# Fitting an antibody to a DUF2511 protein, side chain by side chain

How does an antibody grip a surface where oily side chains sit among amides, hydroxyls and charges? Covering the oily parts is generally favorable, but each polar group buried along with them gives up water and needs a new partner. That is the problem posed by this largely helical site on a DUF2511 domain-containing protein from Pseudomonas.

Target sequence: MLKEMVGTGLLLAAFALVGCSGQDEGKEVSAKDFGDDWPFTVSSVQLFCEPNPPKAFMKAPDGSFYALNASAKRFAQQRGWLEVKRVLKPSRWIEGVPADYLTISQQAIELCPQS

Starting antibody Fv: VH: EVQLQQSGPELVKPGASVKMSCKASGYYFEFYLMHWVKQKPGQGLEWIGYIDPDEGIQKYNEKFKGKATLTSDKSSSTAYMELSSLTSEDSAVYYCARGIYGAYWGQGTLVTVSA VL: DIVMTQSPATLSVTPGDRVSLSCRASQSISNNYHWYRQKSHESPRLLIKYRDQRASGIPSRFSGSGSGSDFTLSINSVEPEDVGVYYCQNGSGFRTTFGSGTKLEIK

Predicted complex (target, then binder):
């Protein structure tokens, strides 16, 4: 029973097991609050931070999760977090380069406890 | 608690260089941006740039490109700023501050450029 | 790129006064505006982040408001400890910039 659910239970467990962080839904940020600096192809996301070490990630409107910093990328396969480039606009400044999302990643990191 | 301890005051001659430090404690140093800010006596705050210790990436105010060089050492949780080709215009207090908004500031490093 | 214009440059007040400090950006930007107070011989201290969120430990007499390019820091009853220089900061885009400051002093 449990082996089957682990093998096929992508929907069931991943978020429930981790989701007991004691926090509300993630911090919502949207294109309207960032204007031209908004880097994503979706209009809003929810930001999260998993501590120890700080792993910045976000949830898109379709329910998919994306890793935002190097720490989160190292855990992405284990957590089921996708590569953020899938939802990045092109840079406004440099042809062929994705938009910079560093400031949004930093907002997510600030959600982690300071100590 | 989060603390940023800056190196002591510097008295230097025109044309020389100076390197100051900002030692961080109480948090995961490599996952938060470190900003540097200049304040000439009796004047306002001027953003110099930031460093991302995790990626080793810097961003500079154009005014300070070629003047300031930002580095960091993850093993000692220390950020550094080097100022080159010093003139009297570089005499100021220099602050480090953590994060995209400066919730945590160092105490400042006074640099005096005098012949 | 983005110039932050603060007004007034100096404001002389009596304790208990209700005051408003203005900050205007040279173009409309996001709500990544922050406010600081710097007392004499001290590092700046964060008061308000993201336009209207009080930082930890900041008294409720401080509030922030505004939108687009025009932002206000309000103090609904000034106390003697509020003496200092107030700076707004734009945290949007590639660069961060500070306003020129508003000096608050007691008559």
């Amino acid at each position: 029973m449990l082996k089957e659910m682990v093998g096929t239970g992508l929907l069931l467990a991943a978020f429930a097991l981790v989701g007991c962080s004691g926090q509300d839904e993630g911090k919502e940020v949207s294109a309207k609050d960032f204007g031209d600096d908004w880097p994503f192809t979706v209009s809003s996301v929810q930001l999260f931070c998993e501590p120890n070490p700080p792993k910045a990630f976000m949830k898109a409107p379709d329910g998919s999760f994306y890793a935002l910093n190097a720490s989160a990328k190292r855990f992405a396969q284990q957590r089921g977090w996708l590569e953020v480039k899938r939802v990045l606009k092109p840079s406004r400044w440099i042809e062929g380069v994705p938009a910079d999302y560093l400031t949004i990643s930093q907002q997510a990191i600030e959600l982690c406890p300071q100590s | 608690e989060v603390q940023l301890q800056q190196s002591g005051p510097e008295l230097v001659k025109p044309g020389a260089s100076v390197k100051m430090s900002c030692k961080a404690s109480g948090y995961y140093f490599e996952f938060y941006l470190m900003h540097w800010v200049k304040q000439k006596p009796g004047q306002g705050l001027e953003w110099i740039g930031y460093i991302d210790p995790d990626e080793g990436i810097q961003k500079y105010n154009e005014k300070f490109k070629g003047k300031a060089t930002l580095t960091s050492d993850k093993s000692s949780s220390t950020a550094y700023m080097e100022l080159s080709s010093l003139t009297s215009e570089d005499s100021a207090v220099y602050y480090c501050a953590r994060g995209i908004y400066g919730a945590y500031w160092g105490q400042g490093t006074l640099v005096t450029v005098s012949a | 790129d983005i110039v932050m214009t603060q007004s007034p440059a100096t404001l002389s007040v009596t304790p208990g006064d209700r005051v408003s400090l203005s900050c205007r950006a040279s173009q409309s930007i996001s709500n990544n505006y922050h406010w600081y107070r710097q007392k004499s011989h001290e590092s700046p201290r964060l008061l308000i982040k993201y336009r209207d969120q009080r930082a930890s430990g900041i008294p409720s007499r401080f509030s922030g408001s505004g939108s687009g390019s025009d932002f206000t820091l309000s103090i609904n009853s000034v106390e003697p400890e509020d003496v200092g220089v107030y700076y707004c900061q734009n945290g949007s885009g590639f660069r961060t910039t500070f306003g020129s400051g508003t000096k608050l002093e007691i008559k």

H: and L: mark the antibody's heavy and light chains, and residues without a prefix belong to the target. Numbering runs sequentially along each chain. Each mutant is built on the incumbent, the best design so far, and compared with it. Every structure and outcome here is a model's view of the interface, not a laboratory measurement.

## H:F31E + H:L33I

How does binding shift, if at all, with H:F31E + H:L33I?

Prediction: It shifts upward, and this mutant becomes the incumbent.

In CDR-H1, H:F31 lies against P53, P54 and S71. Glutamate instead hydrogen-bonds to N69, S71 and the backbone of A70 and S71, and forms a salt bridge with R74. H:L33 contacts L102 and Q106, whereas isoleucine only grazes L102. The antibody moves, pairing H:E30 with R74 and H:E55 with K73 while separating H:R98 from E110. The new polar network is a plausible source of the gain, but neither substitution is tested alone.

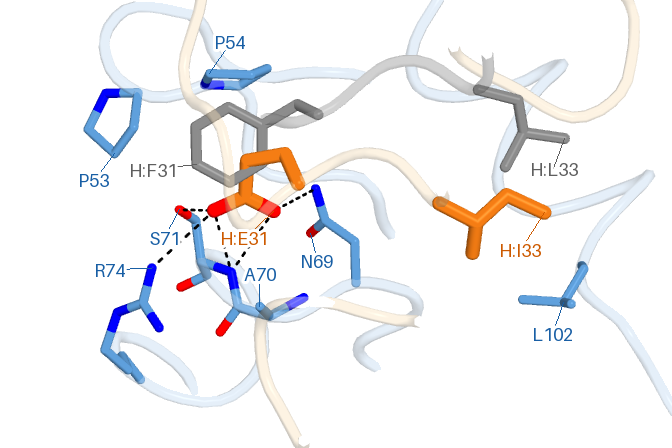
H:F31E + H:L33I near N69, S71, R74 and L102, with old side chains gray, new ones orange and target residues blue. The close-ups each come from a single predicted structure, whose polar contacts are dashed; the text goes by what most predictions agree on, which may be fewer bonds.

## H:I33D

Can H:I33D be regarded as beneficial for engaging the target?

Prediction: No, it is severely detrimental.

H:I33 only brushes L102, yet with aspartate the model finds no reliable placement for the antibody. Burying a charge beside a leucine is probably costly.

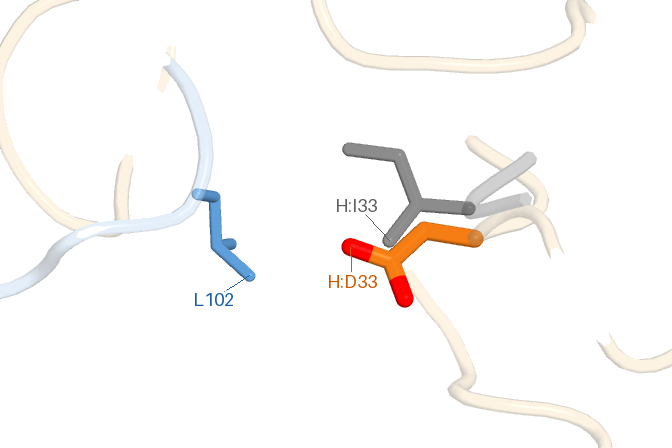
H:I33D beside L102.

## H:R98N

What does H:R98N do to the interaction?

Prediction: It loosens the interaction.

This CDR-H3 arginine just reaches Q114 in the incumbent, and the shorter, neutral asparagine keeps no stable contact. Losing so faint a touch does not fully explain the decline.

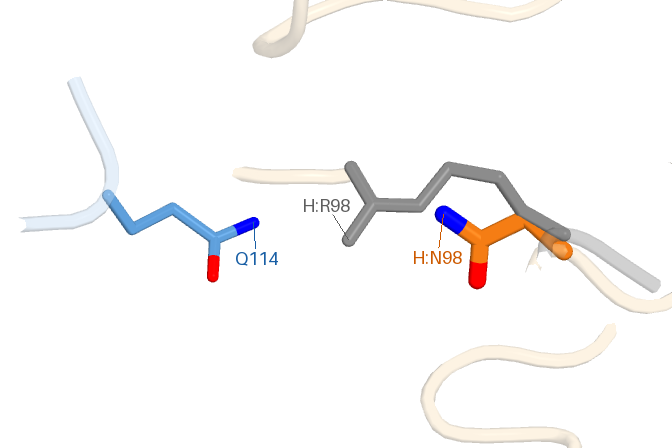
H:R98N beside Q114.

## H:D54E

Is binding enhanced by H:D54E?

Prediction: No, it is essentially unaltered, and H:D54 stays.

Either acid at this CDR-H2 position rests on A70 and pairs with R74, so the extra methylene seems to add little. Elsewhere, backbone hydrogen bonds to Q106 appear while the salt bridges from H:E30 and H:E55 disappear, perhaps an even trade.

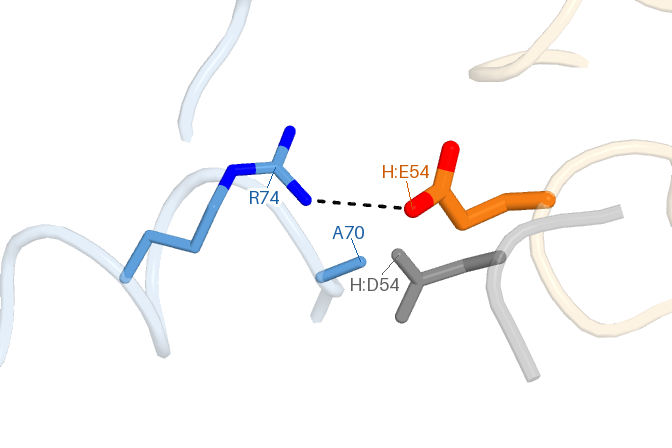
H:D54E with A70 and R74.

## H:Y32S

Does binding survive H:Y32S intact?

Prediction: No, it weakens sharply.

H:Y32, in CDR-H1, lies against Q106 and I109 and hydrogen-bonds to Q114. With serine, no convincing complex emerges. Serine keeps a hydroxyl but presumably lacks the reach and surface to replace the ring.

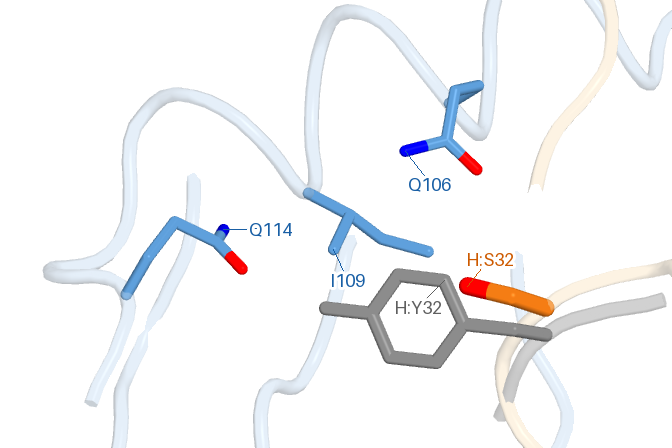
H:Y32S with Q106, I109 and Q114.

## H:Y28D

In which direction, if any, does H:Y28D move binding?

Prediction: Downward, and by a large margin.

This CDR-H1 tyrosine rests on P53 and P54, and the aspartate mutant has no dependable pose. Aromatic rings pack well against prolines, while a small carboxylate is likely a poor partner for them.

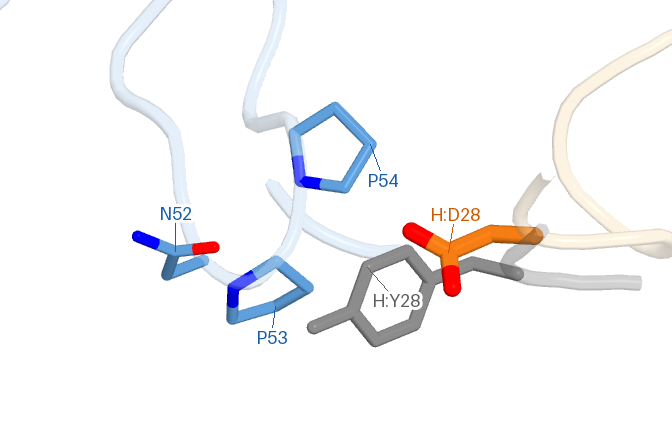
H:Y28D beside N52, P53 and P54.

## L:Y50H + L:S92G

How does binding shift, if at all, with L:Y50H + L:S92G?

Prediction: It shifts downward.

In CDR-L2, histidine trades tyrosine's packing against Q107 for a hydrogen bond to E110. In CDR-L3, glycine skims T103, where serine has no lasting contact. The hydrogen bond from L:N32 to T103 also goes. Lost packing or a more flexible loop could be responsible, and this pair cannot separate the two.

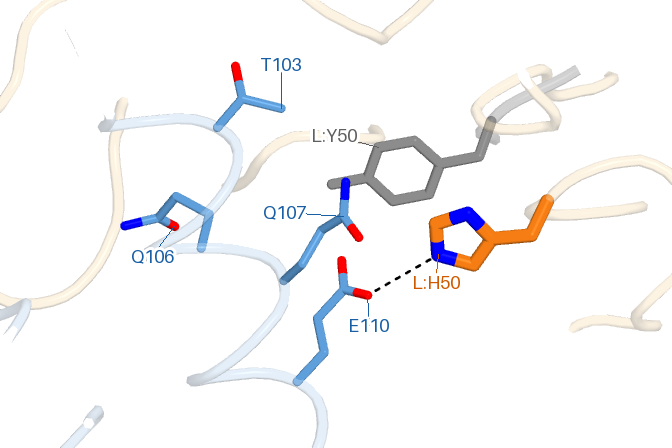
L:Y50H near Q107 and E110.

## L:F94L

Can L:F94L be regarded as beneficial for engaging the target?

Prediction: Yes, it is beneficial, and it is carried forward.

The CDR-L3 phenylalanine sits against W93 and I94, but leucine settles on L102 and T103 as the antibody repositions. H:E31 and H:I33 gain backbone hydrogen bonds to Q106, while H:E55 loses K73. The smaller hydrophobic side chain may let the antibody seat better along the helix bearing L102 and Q106.

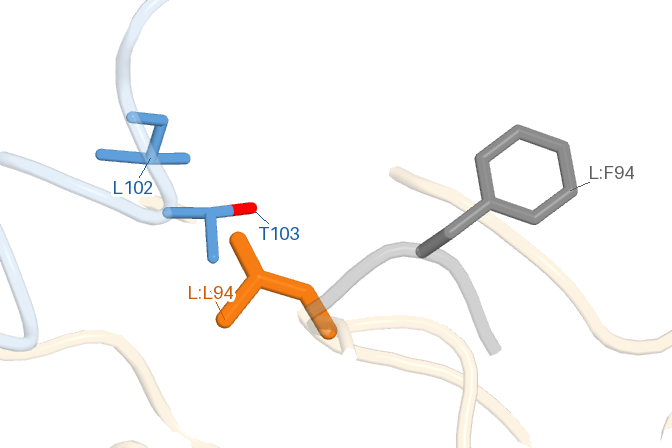
L:F94L with L102 and T103, the old binder superimposed on the new pose.

## H:Y32D + H:I100L

What does H:Y32D + H:I100L do to the interaction?

Prediction: It loosens the interaction drastically.

H:Y32 now leans on I109, and H:I100, in CDR-H3, spans Q106, Q107 and E110. The double mutant cannot be placed with confidence. The earlier serine result makes the missing ring a suspect, though leucine's different branching may also matter.

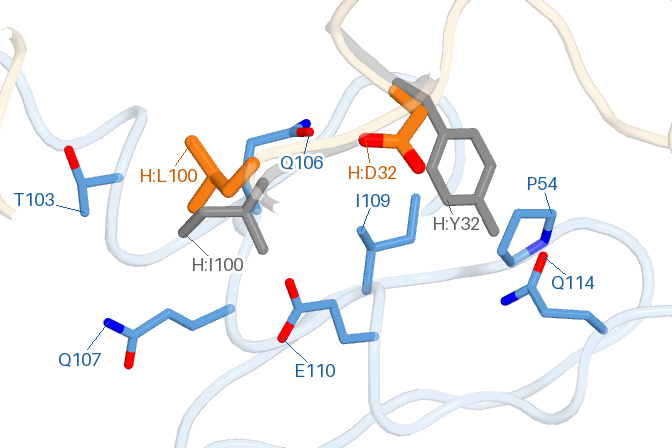
H:Y32D + H:I100L near Q106, Q107, I109 and E110, with the mutant overlaid on the earlier design's pose.

## H:E31L

Is binding enhanced by H:E31L?

Prediction: No, it is greatly diminished.

H:E31 hydrogen-bonds to N69 and S71, pairs with R74 and touches P54 and I109. With leucine, the model settles on no clear pose. Its side chain is similar in size but cannot make those polar bonds, which suggests that bulk alone does not satisfy this patch.

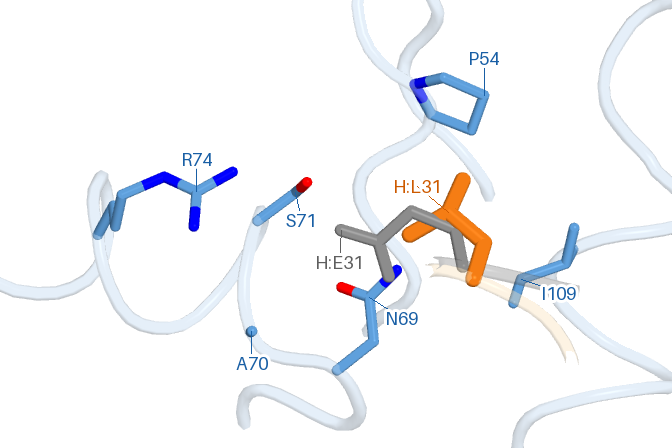
H:E31L among P54, N69, S71, R74 and I109.

## H:I100H

Does binding survive H:I100H intact?

Prediction: No, it weakens.

Histidine keeps isoleucine's contacts with Q106, Q107 and E110, and even adds a backbone hydrogen bond to E110. The contacts therefore do not explain the loss, although a flat, polar ring may fit less snugly.

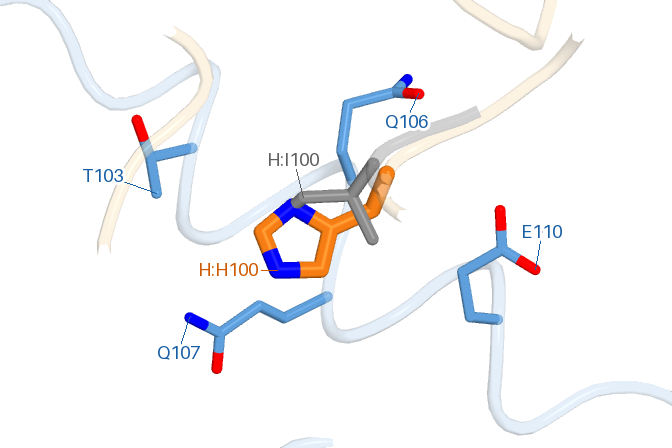
H:I100H against Q106, Q107 and E110.

## H:Y32L + H:G99T

In which direction, if any, does H:Y32L + H:G99T move binding?

Prediction: Steeply downward.

The incumbent has H:Y32 on I109 and H:G99, in CDR-H3, just touching Q106. The mutant yields no trustworthy complex. Leucine may be a poor substitute for the ring, threonine may crowd a spot suited to glycine, or both.

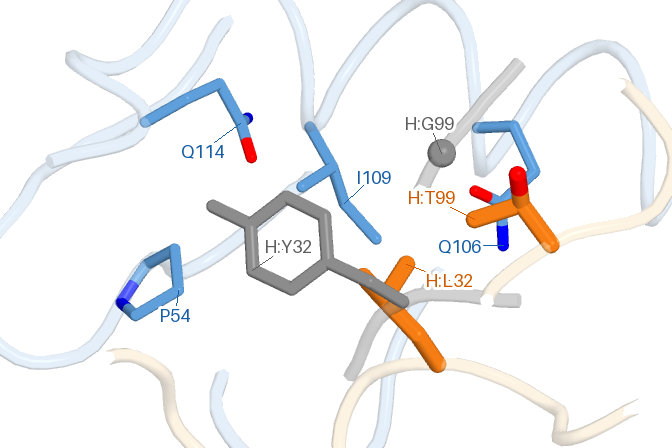
H:Y32L + H:G99T near P54, Q106, I109 and Q114.

## H:I33L + L:Y50F

How does binding shift, if at all, with H:I33L + L:Y50F?

Prediction: It shifts downward.

Restoring H:L33 keeps the packing against Q106 but gives up L102 and the backbone hydrogen bond to Q106. H:D52 also leaves L102. Meanwhile L:F50 rests on Q107, where tyrosine only skims K27 and Q107. Poorer coverage of L102 is a reasonable explanation, but the lost hydroxyl cannot be excluded.

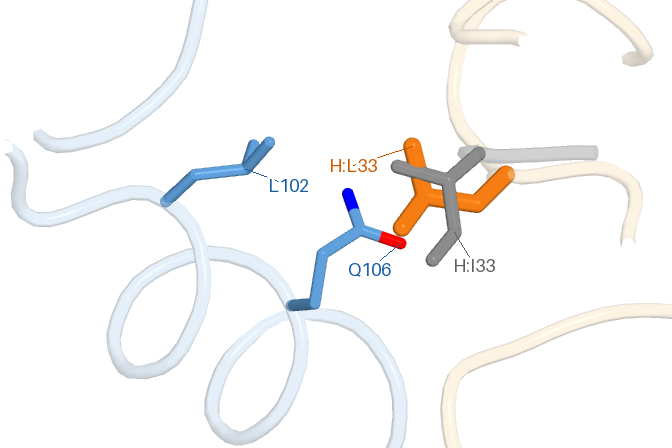
H:I33L with L102 and Q106.

## H:Y32F

Can H:Y32F be regarded as beneficial for engaging the target?

Prediction: No, it is detrimental.

Both rings lie against I109, so the contacts show no clear cause. The loss is milder than with serine, suggesting that the ring does much of the work and the hydroxyl adds something more.

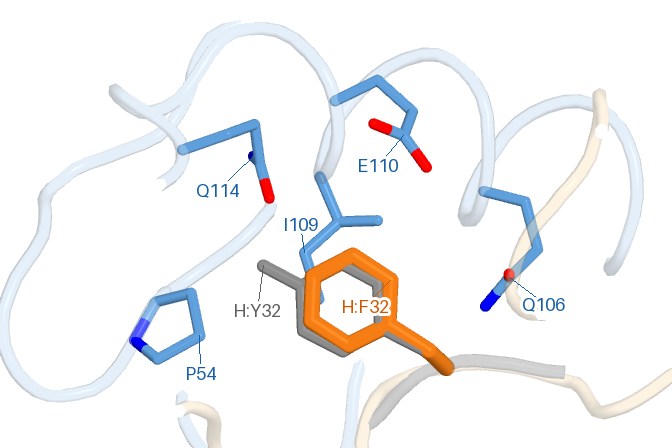
H:Y32F near I109, E110 and Q114.

## H:I100F

What does H:I100F do to the interaction?

Prediction: It loosens the interaction severely.

Phenylalanine keeps Q106 but loses isoleucine's contacts with Q107 and E110. Together with the histidine result, this suggests that rings fit poorly against this stretch of helix, even when they are hydrophobic.

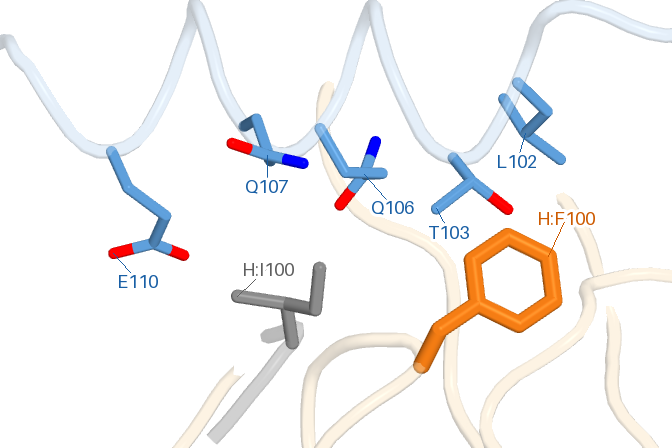
H:I100F beside Q106, Q107 and E110.

## L:N32Y

Is binding enhanced by L:N32Y?

Prediction: Yes, it is enhanced, and the mutant becomes the incumbent.

The CDR-L1 asparagine has no consistent contact in the incumbent, whereas tyrosine reaches D33, F34 and Q107. The larger side chain appears to fill unused space, offering an aromatic surface that suits F34 and a hydroxyl compatible with its polar neighbors.

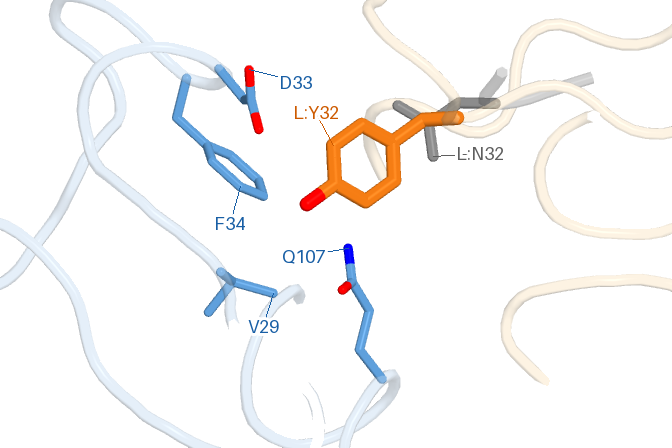
L:N32Y with V29, D33, F34 and Q107.

## L:G93N

Does binding survive L:G93N intact?

Prediction: Yes, and it improves, so the substitution is kept.

Glycine and asparagine both merely graze T103, leaving the gain unexplained by contacts. One possibility is that replacing glycine steadies CDR-L3.

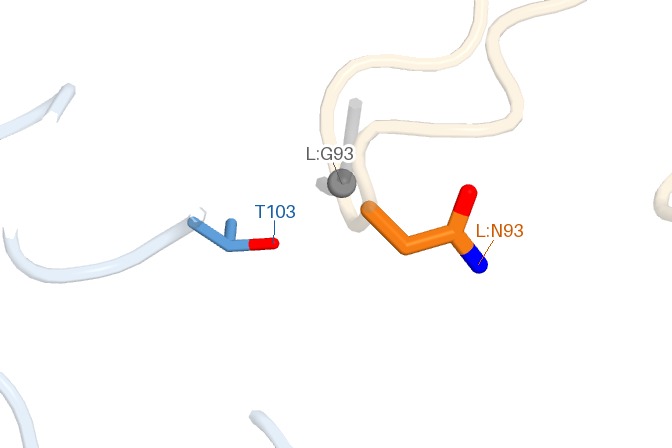
L:G93N beside T103.

## H:D54Q + L:S92V

In which direction, if any, does H:D54Q + L:S92V move binding?

Prediction: Upward, and both substitutions are kept.

H:D54 by now scarcely reaches A70, while the longer, neutral glutamine rests against it. L:S92 brushes F34 and T103, while valine makes fuller contact with F34, a natural hydrophobic partner. Either improvement in packing could account for the gain.

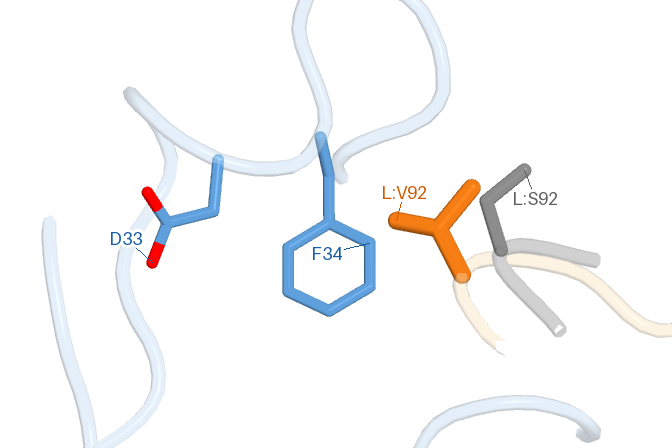
L:S92V with D33 and F34.

## The resulting design

The best design overall carries H:F31E + H:L33I + H:D54Q + L:N32Y + L:S92V + L:G93N + L:F94L. Its predicted binding is far better than that of the starting antibody, and its interface is modelled with confidence.

Final sequence: VH: EVQLQQSGPELVKPGASVKMSCKASGYYFEEYIMHWVKQKPGQGLEWIGYIDPQEGIQKYNEKFKGKATLTSDKSSSTAYMELSSLTSEDSAVYYCARGIYGAYWGQGTLVTVSA VL: DIVMTQSPATLSVTPGDRVSLSCRASQSISNYYHWYRQKSHESPRLLIKYRDQRASGIPSRFSGSGSGSDFTLSINSVEPEDVGVYYCQNGVNLRTTFGSGTKLEIK

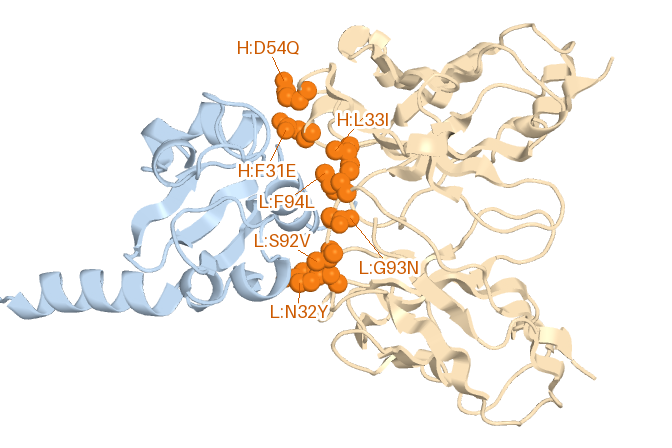
The whole final complex, with the target pale blue, the antibody pale orange and side chains that differ from the start as orange spheres.

## What this target wants from a binder

The predictions favor close packing along the helical stretch from L102 to E110. Branched aliphatic side chains suit it: H:I33 on L102 and Q106, H:I100 on T103, Q106 and Q107, and L:L94 on L102 and T103. At its far end they favor the long, positive H:R98, which in the final model pairs with E110 and hydrogen-bonds to Q114.

Around that core they favor tyrosines, with H:Y28 on P53 and P54, H:Y32 on P54, I109 and E110, and L:Y32 on D33, F34 and Q107. The polar patch at N69 and S71 suits H:E31, whose hydrogen bonds persist in the final model although its salt bridge with R74 does not. H:Q54 on A70 and L:V92 on F34 are favored as a pair, and L:N93 is favored without an evident contact to explain it.

The predictions argue against aspartate in place of H:Y28 or H:I33, leucine in place of H:E31, rings in place of H:I100, and trimming H:Y32, even by its hydroxyl. They also lean toward keeping L:Y50, though its replacements appear only in double mutants. Throughout, they favor a side chain shaped for its own patch, and an added hydrogen bond or extra hydrophobic bulk is no guarantee of a gain.